# Fitting a minibinder to Homologous-pairing protein 2 homolog

How can a small protein cover exposed hydrocarbon while satisfying the charges scattered around it? This site on Homologous-pairing protein 2 homolog poses that problem across a long helix bearing aliphatic and acidic side chains and a neighboring region of strands and loops with aromatic and basic ones.

Target sequence: MSKKDNGAGVILAYLNEKNRPYSAQDVFSNLQKQHGLGKTAVVKAMELLALEGKIKEKIYGKQKIYFADQAQFKDVNDADLKAMDHQISELSEEVQSLTQSCKQLDAGEIFYIRMNLFLWTQISFAGKLNMEQAKFKTKQYIY

The starting minibinder has 70 residues, arranged as two helices joined by a loop.

Starting sequence: SLRKKLRVTSLELELAKLQRKFAQLYREWKKGIDAGDDEFDDEQMEAIREMNKVEKDIDKKKAEIEEAKQ

Predicted structure:
């Protein structure tokens, strides 16, 4: 193993784990905190990995874009997408059911609050009526 | 609580939609890489940029779900 392979293993593992296209600048920025790799070392390691066929390289203008060797990964087929659509449909039904349950709870709480307010107003009204009746009885006996 | 479960499940639905969008983009991107051309065109680069944006949205949504479960 050469001295310059020290960072290549980290970079290869990172690209295989992420399985996303990156520039060397992106890889350097993402790895500098944890691994302390210099940009020149990252660029050289990525070029060597591509030369060895361990990662793939394509060019856009002046920029080189690197990504994991796709032969190691399964393609996304129609069955995979259909399974994801089924998961979305199941979650959507669950959200709809939970939303309706929350609305029913809110309606029950509003009904309970209104019933308590109604009862309180009936108690207050009965108290006022009793005071008026007491005043009326007092006037009757004065005569 | 039922409202917490609704919020978590709603976030999981949005995550599943983002993952489905990413899978579609990835499938189209992967079809293009075996063409033997050593350059990306503008359409392929736009697809890569969209994949990267969706992946960031996925990471953000996963964090929102973990926060909501507390």
């Amino acid at each position: 193993m050469s001295k310059k392979d020290n960072g290549a293993g980290v970079i290869l593992a990172y690209l295989n784990e992420k399985n996303r296209p990156y520039s060397a600048q992106d890889v350097f920025s993402n790895l500098q905190k944890q691994h302390g790799l210099g940009k020149t070392a990252v660029v050289k390691a990525m070029e060597l990995l591509a030369l060895e066929g361990k990662i793939k390289e394509k060019i856009y203008g002046k920029q080189k874009i690197y990504f994991a060797d796709q032969a190691q990964f399964k393609d996304v087929n129609d069955a995979d997408l259909k399974a994801m659509d089924h998961q979305i449909s199941e979650l959507s039904e669950e959200v709809q059911s939970l939303t309706q349950s929350c609305k029913q709870l809110d309606a029950g709480e509003i009904f309970y609050i209104r019933m308590n307010l109604f009862l309180w107003t009936q108690i207050s009204f009965a108290g006022k009526l009793n005071m008026e009746q007491a005043k009326f009885k007092t006037k009757q006996y004065i005569y | 609580s039922l409202r917490k479960k609704l919020r978590v499940t709603s976030l999981e639905l949005e995550l599943a939609k983002l993952q489905r969008k990413f899978a579609q983009l990835y499938r189209e991107w992967k079809k293009g890489i075996d063409a033997g051309d050593d350059e990306f065109d503008d359409e392929q680069m736009e697809a890569i940029r969209e994949m990267n944006k969706v992946e960031k949205d996925i990471d953000k949504k996963k964090a929102e779900i973990e926060e909501a479960k507390q």

Each trial makes one or two swaps in the template, the best binder so far. All structures and outcomes here are computed rather than measured, so real binding may differ.

## Trial 1: Arg3Gly and Lys5Phe

With Arg3Gly and Lys5Phe in the first helix, predicted association is on par with the template. Glycine gives up the salt bridge to target Asp106, while phenylalanine rests against target Leu98, as lysine does. The bridge seems dispensable, unless the new ring compensates for it. Neither swap is kept.

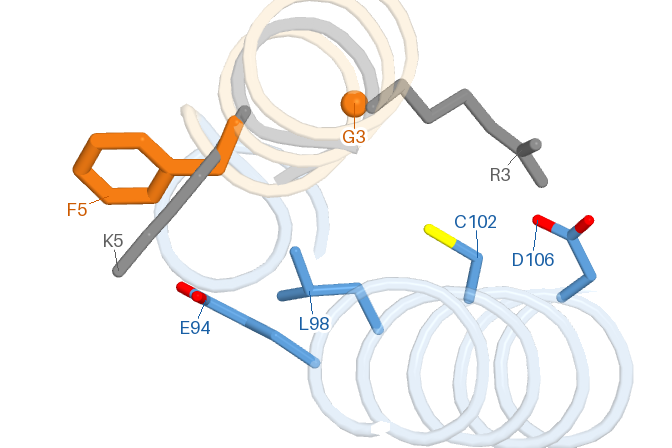
Arg3Gly and Lys5Phe, with old side chains in gray, new ones in orange, and target Glu94, Leu98, Cys102 and Asp106 in blue. Each close-up shows one of several predicted models, with close polar atoms joined by dashes; the description keeps to bonds found in a majority of the models.

## Trial 2: Ala16Leu and Asn52Met

Where Ala16Leu and Asn52Met are made, modelled affinity is preserved. On the first helix, leucine turns a glancing approach to target Gln87 and Ile88 into firm contact. On the second, methionine only brushes target Pro21 and Asp26, staying as peripheral as asparagine. Binder Leu6 loses target Val95, perhaps offsetting the added contact. The template stays.

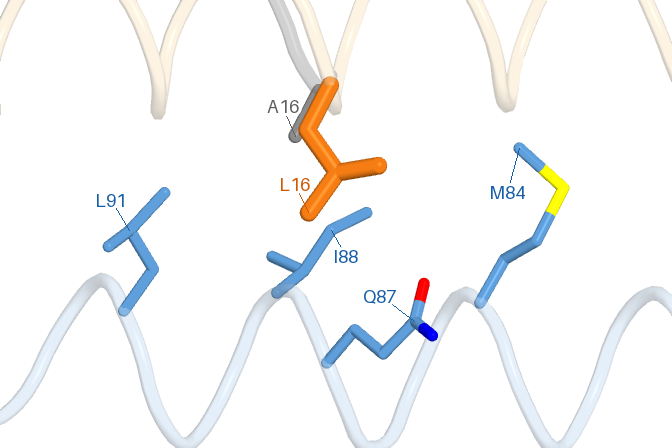
Ala16Leu beside target Met84, Gln87, Ile88 and Leu91.

## Trial 3: Ile48Thr

Versus the template, Ile48Thr is predicted to bind better. Both side chains lie against target Pro21 from the second helix, so the contacts do not explain the gain. Threonine keeps a branched shape while being smaller and more polar, which may suit a partly exposed position. Thr48 joins the template.

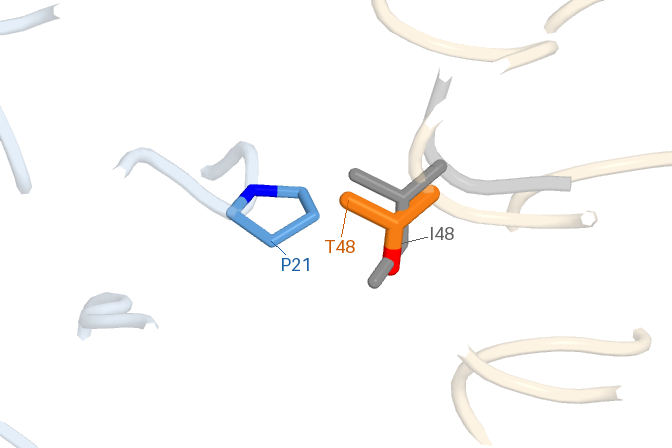
Ile48Thr beside target Pro21.

## Trial 4: Arg27Asn

Arg27Asn essentially leaves predicted binding as it is. The first-helix arginine forms a salt bridge with target Asp78 and touches target Val76 and Leu81. The shorter asparagine keeps only Val76, adding a hydrogen bond to its backbone, while binder Asn52 gains one to target Arg20. Gains and losses plausibly cancel, and Arg27 stays.

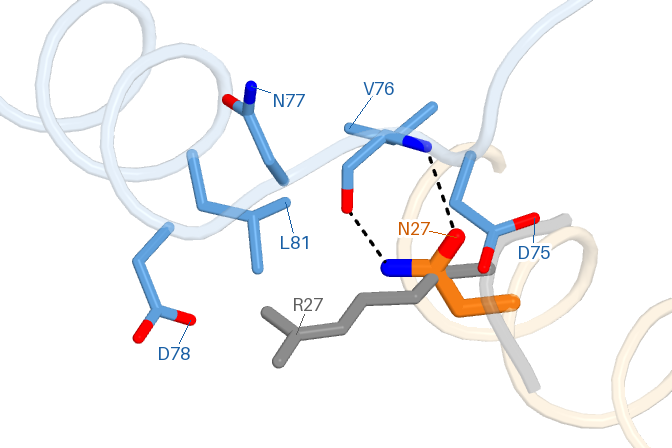
Arg27Asn near target Val76, Asp78 and Leu81.

## Trial 5: Leu2Ile and Met51Ser

When Leu2Ile and Met51Ser are introduced, computed binding holds steady. Near the binder's amino terminus, isoleucine covers target Leu98, Ser101 and Cys102 just as its isomer does. On the second helix, serine loses methionine's contact with target Pro21 and merely grazes target Arg20, suggesting that bulk here is optional. Neither swap is kept.

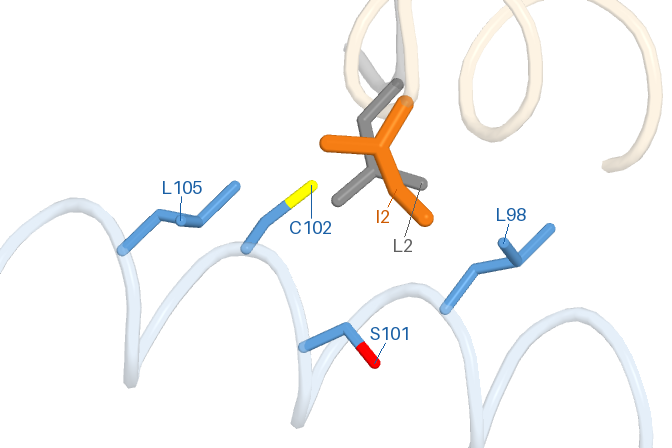
Leu2Ile with target Leu98, Ser101, Cys102 and Leu105.

## Trial 6: Ala23Gly

For Ala23Gly, the predicted outcome is a loss of affinity. Alanine's methyl group sits against target Met84, whereas glycine loses that contact and only skims target Val76 and Leu81. Binder Lys30 also loses its hydrogen bond to the backbone of target Phe73. Glycine probably leaves a gap and makes the first helix more flexible. Ala23 stays.

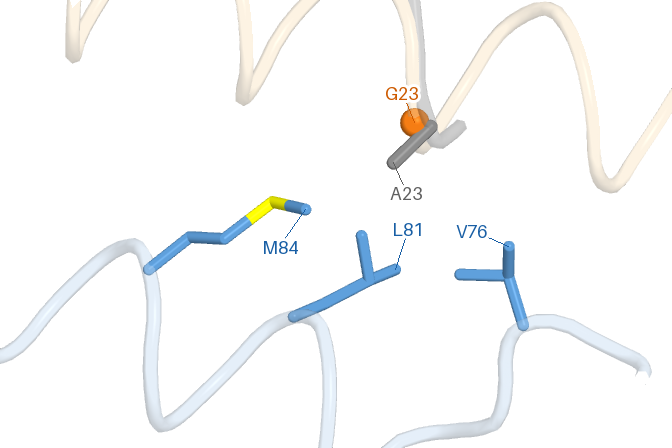
Ala23Gly among target Val76, Leu81 and Met84.

## Trial 7: Leu6Phe and Asp37Phe

For the binder carrying Leu6Phe and Asp37Phe, modelled association is disfavored relative to the template. Phe6 remains on the long target helix but misses its Val95. In the binder's loop, Asp37 makes a backbone hydrogen bond to target Lys58, while Phe37 finds no lasting partner. Binder Asp38 and Phe40 also lose their backbone pairing with target Ile59. A disturbed loop is a plausible cause, though this trial cannot separate the swaps. Both are dropped.

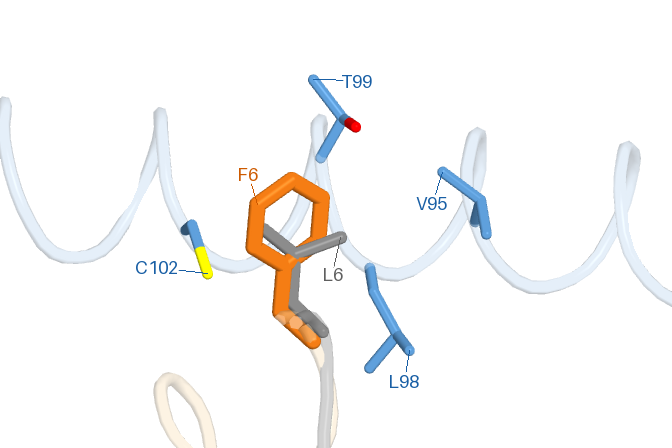
Leu6Phe with target Val95, Leu98, Thr99 and Cys102.

## Trial 8: Glu39Ala

With Glu39Ala, predicted affinity is preserved. Either residue at this loop position makes only passing contact with target Lys58 and Ile59, so the negative charge apparently contributes little despite the nearby lysine. The template is unchanged.

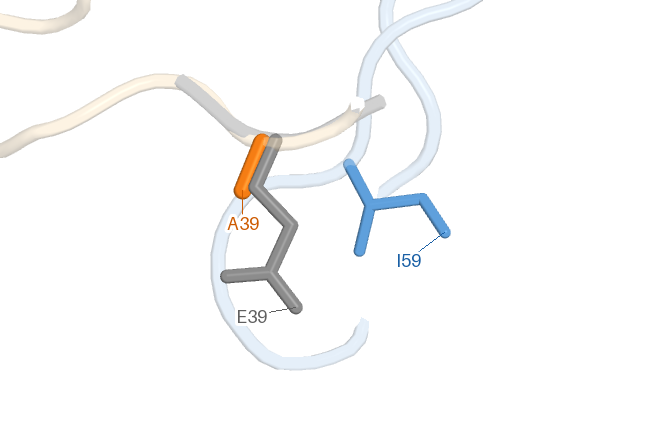
Glu39Ala near target Ile59.

## Trial 9: Gln24Asn and Asp38Arg

The binder with Gln24Asn and Asp38Arg is expected to bind as well as the template. On the first helix, either amide scarcely reaches target Leu81. In the loop, arginine retains aspartate's hydrogen bond with target Ile59. That bond joins backbone to backbone, which likely explains why a reversed charge is tolerated. Neither swap is kept.

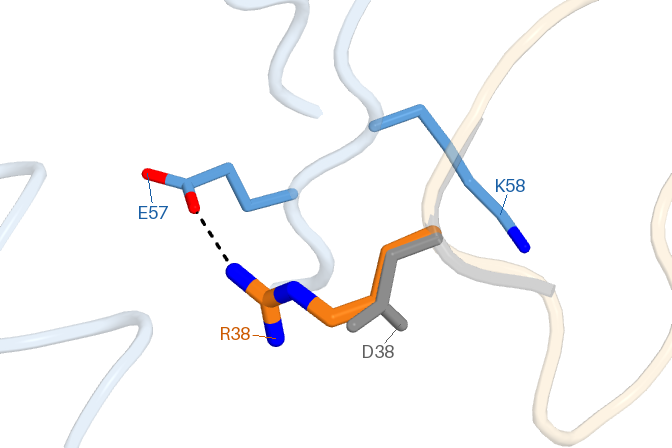
Asp38Arg near target Glu57 and Lys58.

## Trial 10: Glu55Gln

In the prediction, Glu55Gln leaves binding much as it is. The second-helix glutamate forms salt bridges with target Lys18 and Arg20 and a hydrogen bond to target Tyr22, whereas neutral glutamine simply leans on Arg20. Exposed ion pairs may earn little here because forming them displaces favorably bound water. Glu55 stays.

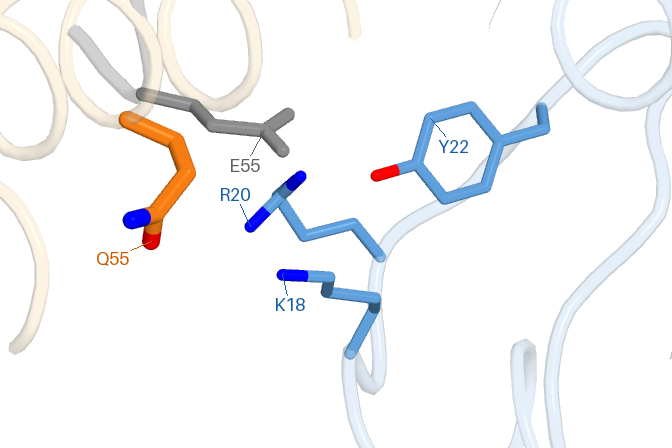
Glu55Gln with target Lys18, Arg20 and Tyr22.

## Trial 11: Arg20Tyr and Tyr26Trp

When Arg20Tyr and Tyr26Trp enter the first helix, predicted binding declines. Tyrosine at binder position 20 still covers target Leu81, Met84 and Ile88 but cannot replace the salt bridge to target Asp85. Trp26 lies against target Phe73, Asp75 and Val76, without the old hydrogen bonds to target Asn19 and Gln70. Lost polar pairing at either position could explain the decline, and both swaps are dropped.

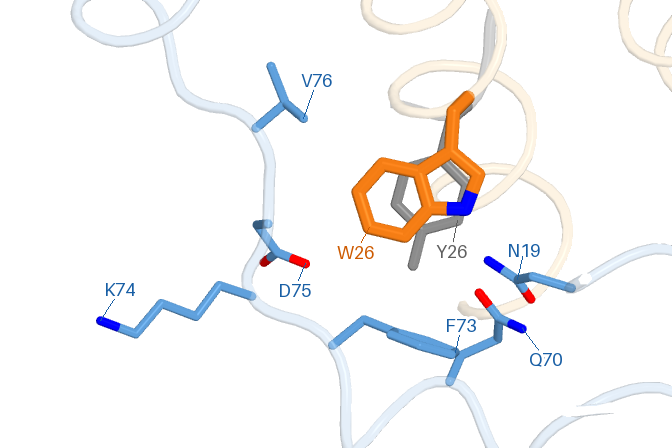
Tyr26Trp among target Asn19, Gln70, Phe73, Asp75 and Val76.

## Trial 12: Lys17Ile

For Lys17Ile, the prediction is no change in affinity. Both residues meet target Ile88 from the first helix. Lysine's hydrocarbon stem seems to supply the nonpolar contact as well as isoleucine does. Lys17 stays.

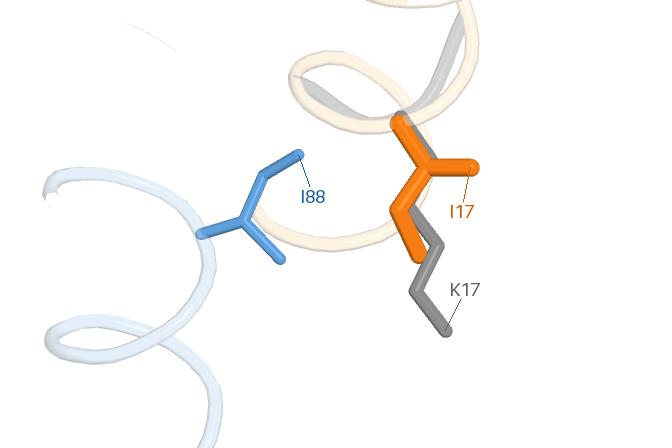
Lys17Ile beside target Ile88.

## Trial 13: Lys5His

With Lys5His, computed association is on par with the template. Histidine keeps the first helix's contact with target Leu98 and adds a hydrogen bond to target Glu94. That bond may merely replace one to water. The swap is not kept.

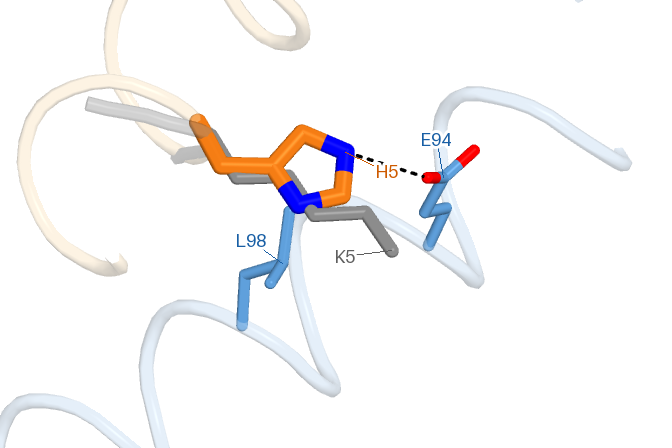
Lys5His with target Glu94 and Leu98.

## Trial 14: Leu2Val and Asn52Val

Where Leu2Val and Asn52Val are made, expected affinity is preserved. The shorter Val2 exchanges target Leu98, Ser101 and Cys102 for Leu105. On the second helix, Val52 replaces a loosely engaged asparagine and settles against target Arg20, as does binder Met51. Contacts shift without evident benefit, and the template stays.

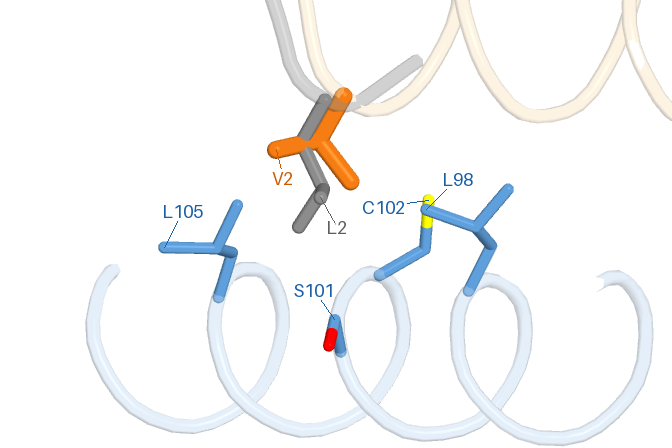
Leu2Val near target Leu98, Ser101, Cys102 and Leu105.

## Trial 15: Leu2Arg and Lys17Ile

Versus the template, the binder with Leu2Arg and Lys17Ile is predicted to bind equally well. Arginine keeps leucine's partners, reaches target Leu105 and hydrogen-bonds to target Ser101, while Ile17 again meets target Ile88. Position 2 probably has enough access to water to accommodate a charge. Neither swap is kept.

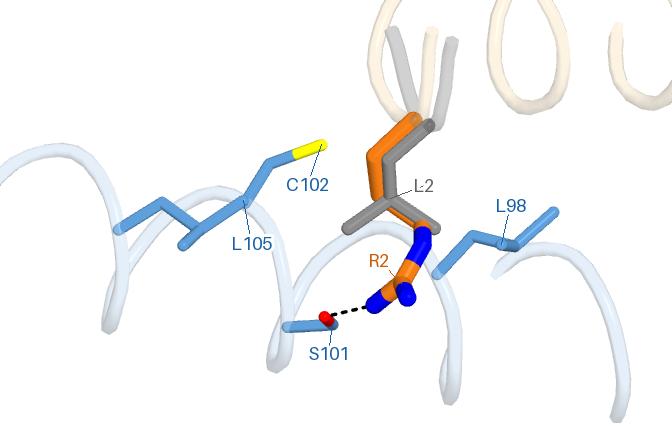
Leu2Arg beside target Leu98, Ser101, Cys102 and Leu105.

## Trial 16: Leu6Phe and Phe40Val

Together, Leu6Phe and Phe40Val leave modelled binding essentially unchanged. Phe6 again misses target Val95. In the loop, valine loses the ring's reach to target Ile65 and Phe67 but keeps target Lys58, Tyr60 and the backbone pairing with Ile59. Tolerance of Phe6 here points toward Asp37Phe as the likelier problem in trial 7. The template stays.

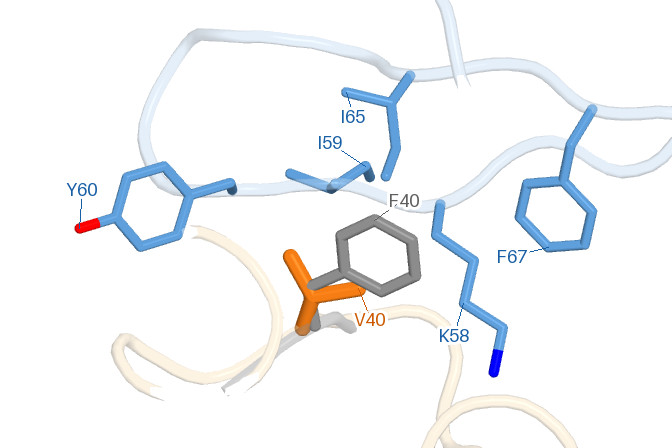
Phe40Val with target Lys58, Ile59, Tyr60, Ile65 and Phe67.

## Trial 17: Asn52Met and Glu55Asp

When Asn52Met and Glu55Asp enter the second helix, predicted binding improves. Where asparagine hardly meets the target, methionine nestles against its Pro21 and Ile65. The shorter Asp55 keeps the salt bridge to target Arg20 but releases target Tyr22 and Lys18, and that lysine now pairs with binder Asp59. Added nonpolar burial and rearranged charges may both help. Asn52Met brings no gain in the different setting of trial 2, so neither swap earns sole credit. Both are kept.

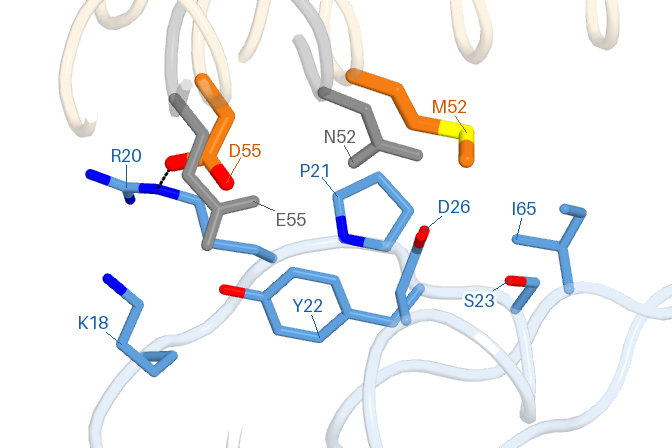
Asn52Met and Glu55Asp with target Lys18, Arg20, Pro21, Tyr22 and Ile65.

## The final design

The best design carries Ile48Thr, Asn52Met and Glu55Asp. It is predicted to bind far better than the starting design, and its interface is modelled with confidence.

Final sequence: SLRKKLRVTSLELELAKLQRKFAQLYREWKKGIDAGDDEFDDEQMEATREMMKVDKDIDKKKAEIEEAKQ

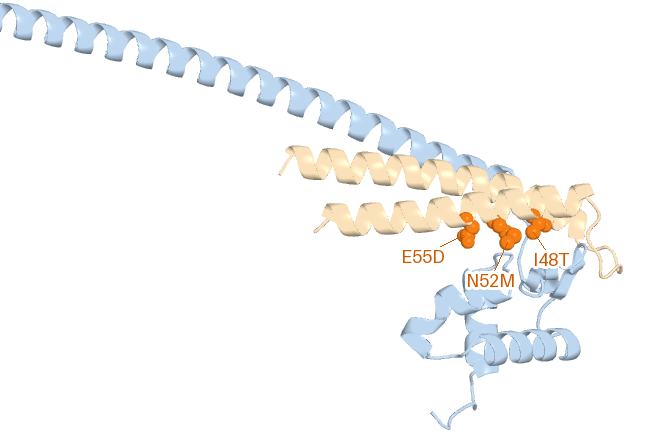
The final complex, with the target in pale blue, the binder in pale orange, and the side chains from Ile48Thr, Asn52Met and Glu55Asp as orange spheres.

## What this target wants

The predictions favor a first helix that lays hydrocarbon along the long target helix through Leu6, Thr9, Leu13 and Ala23, although positions 9 and 13 go untested. They also favor keeping binder Arg20 and Tyr26 together, the arginine paired with target Asp85 and the tyrosine hydrogen-bonded to target Asn19 and Gln70. Binder positions 2, 5 and 17 accept varied side chains.

In the binder's loop, backbone pairing from positions 38 and 40 to target Ile59 appears more important than those side chains, and Asp37 may support it. The predicted gains come from the second helix, with a small polar threonine at 48 beside target Pro21, and the combination of a flexible, nonpolar methionine at 52 with a short acid at 55 facing target Arg20.

The predictions disfavor glycine at binder position 23, the paired aromatic swaps at 20 and 26, and probably phenylalanine at 37. An extra hydrogen bond near the binder's amino terminus brings no predicted advantage.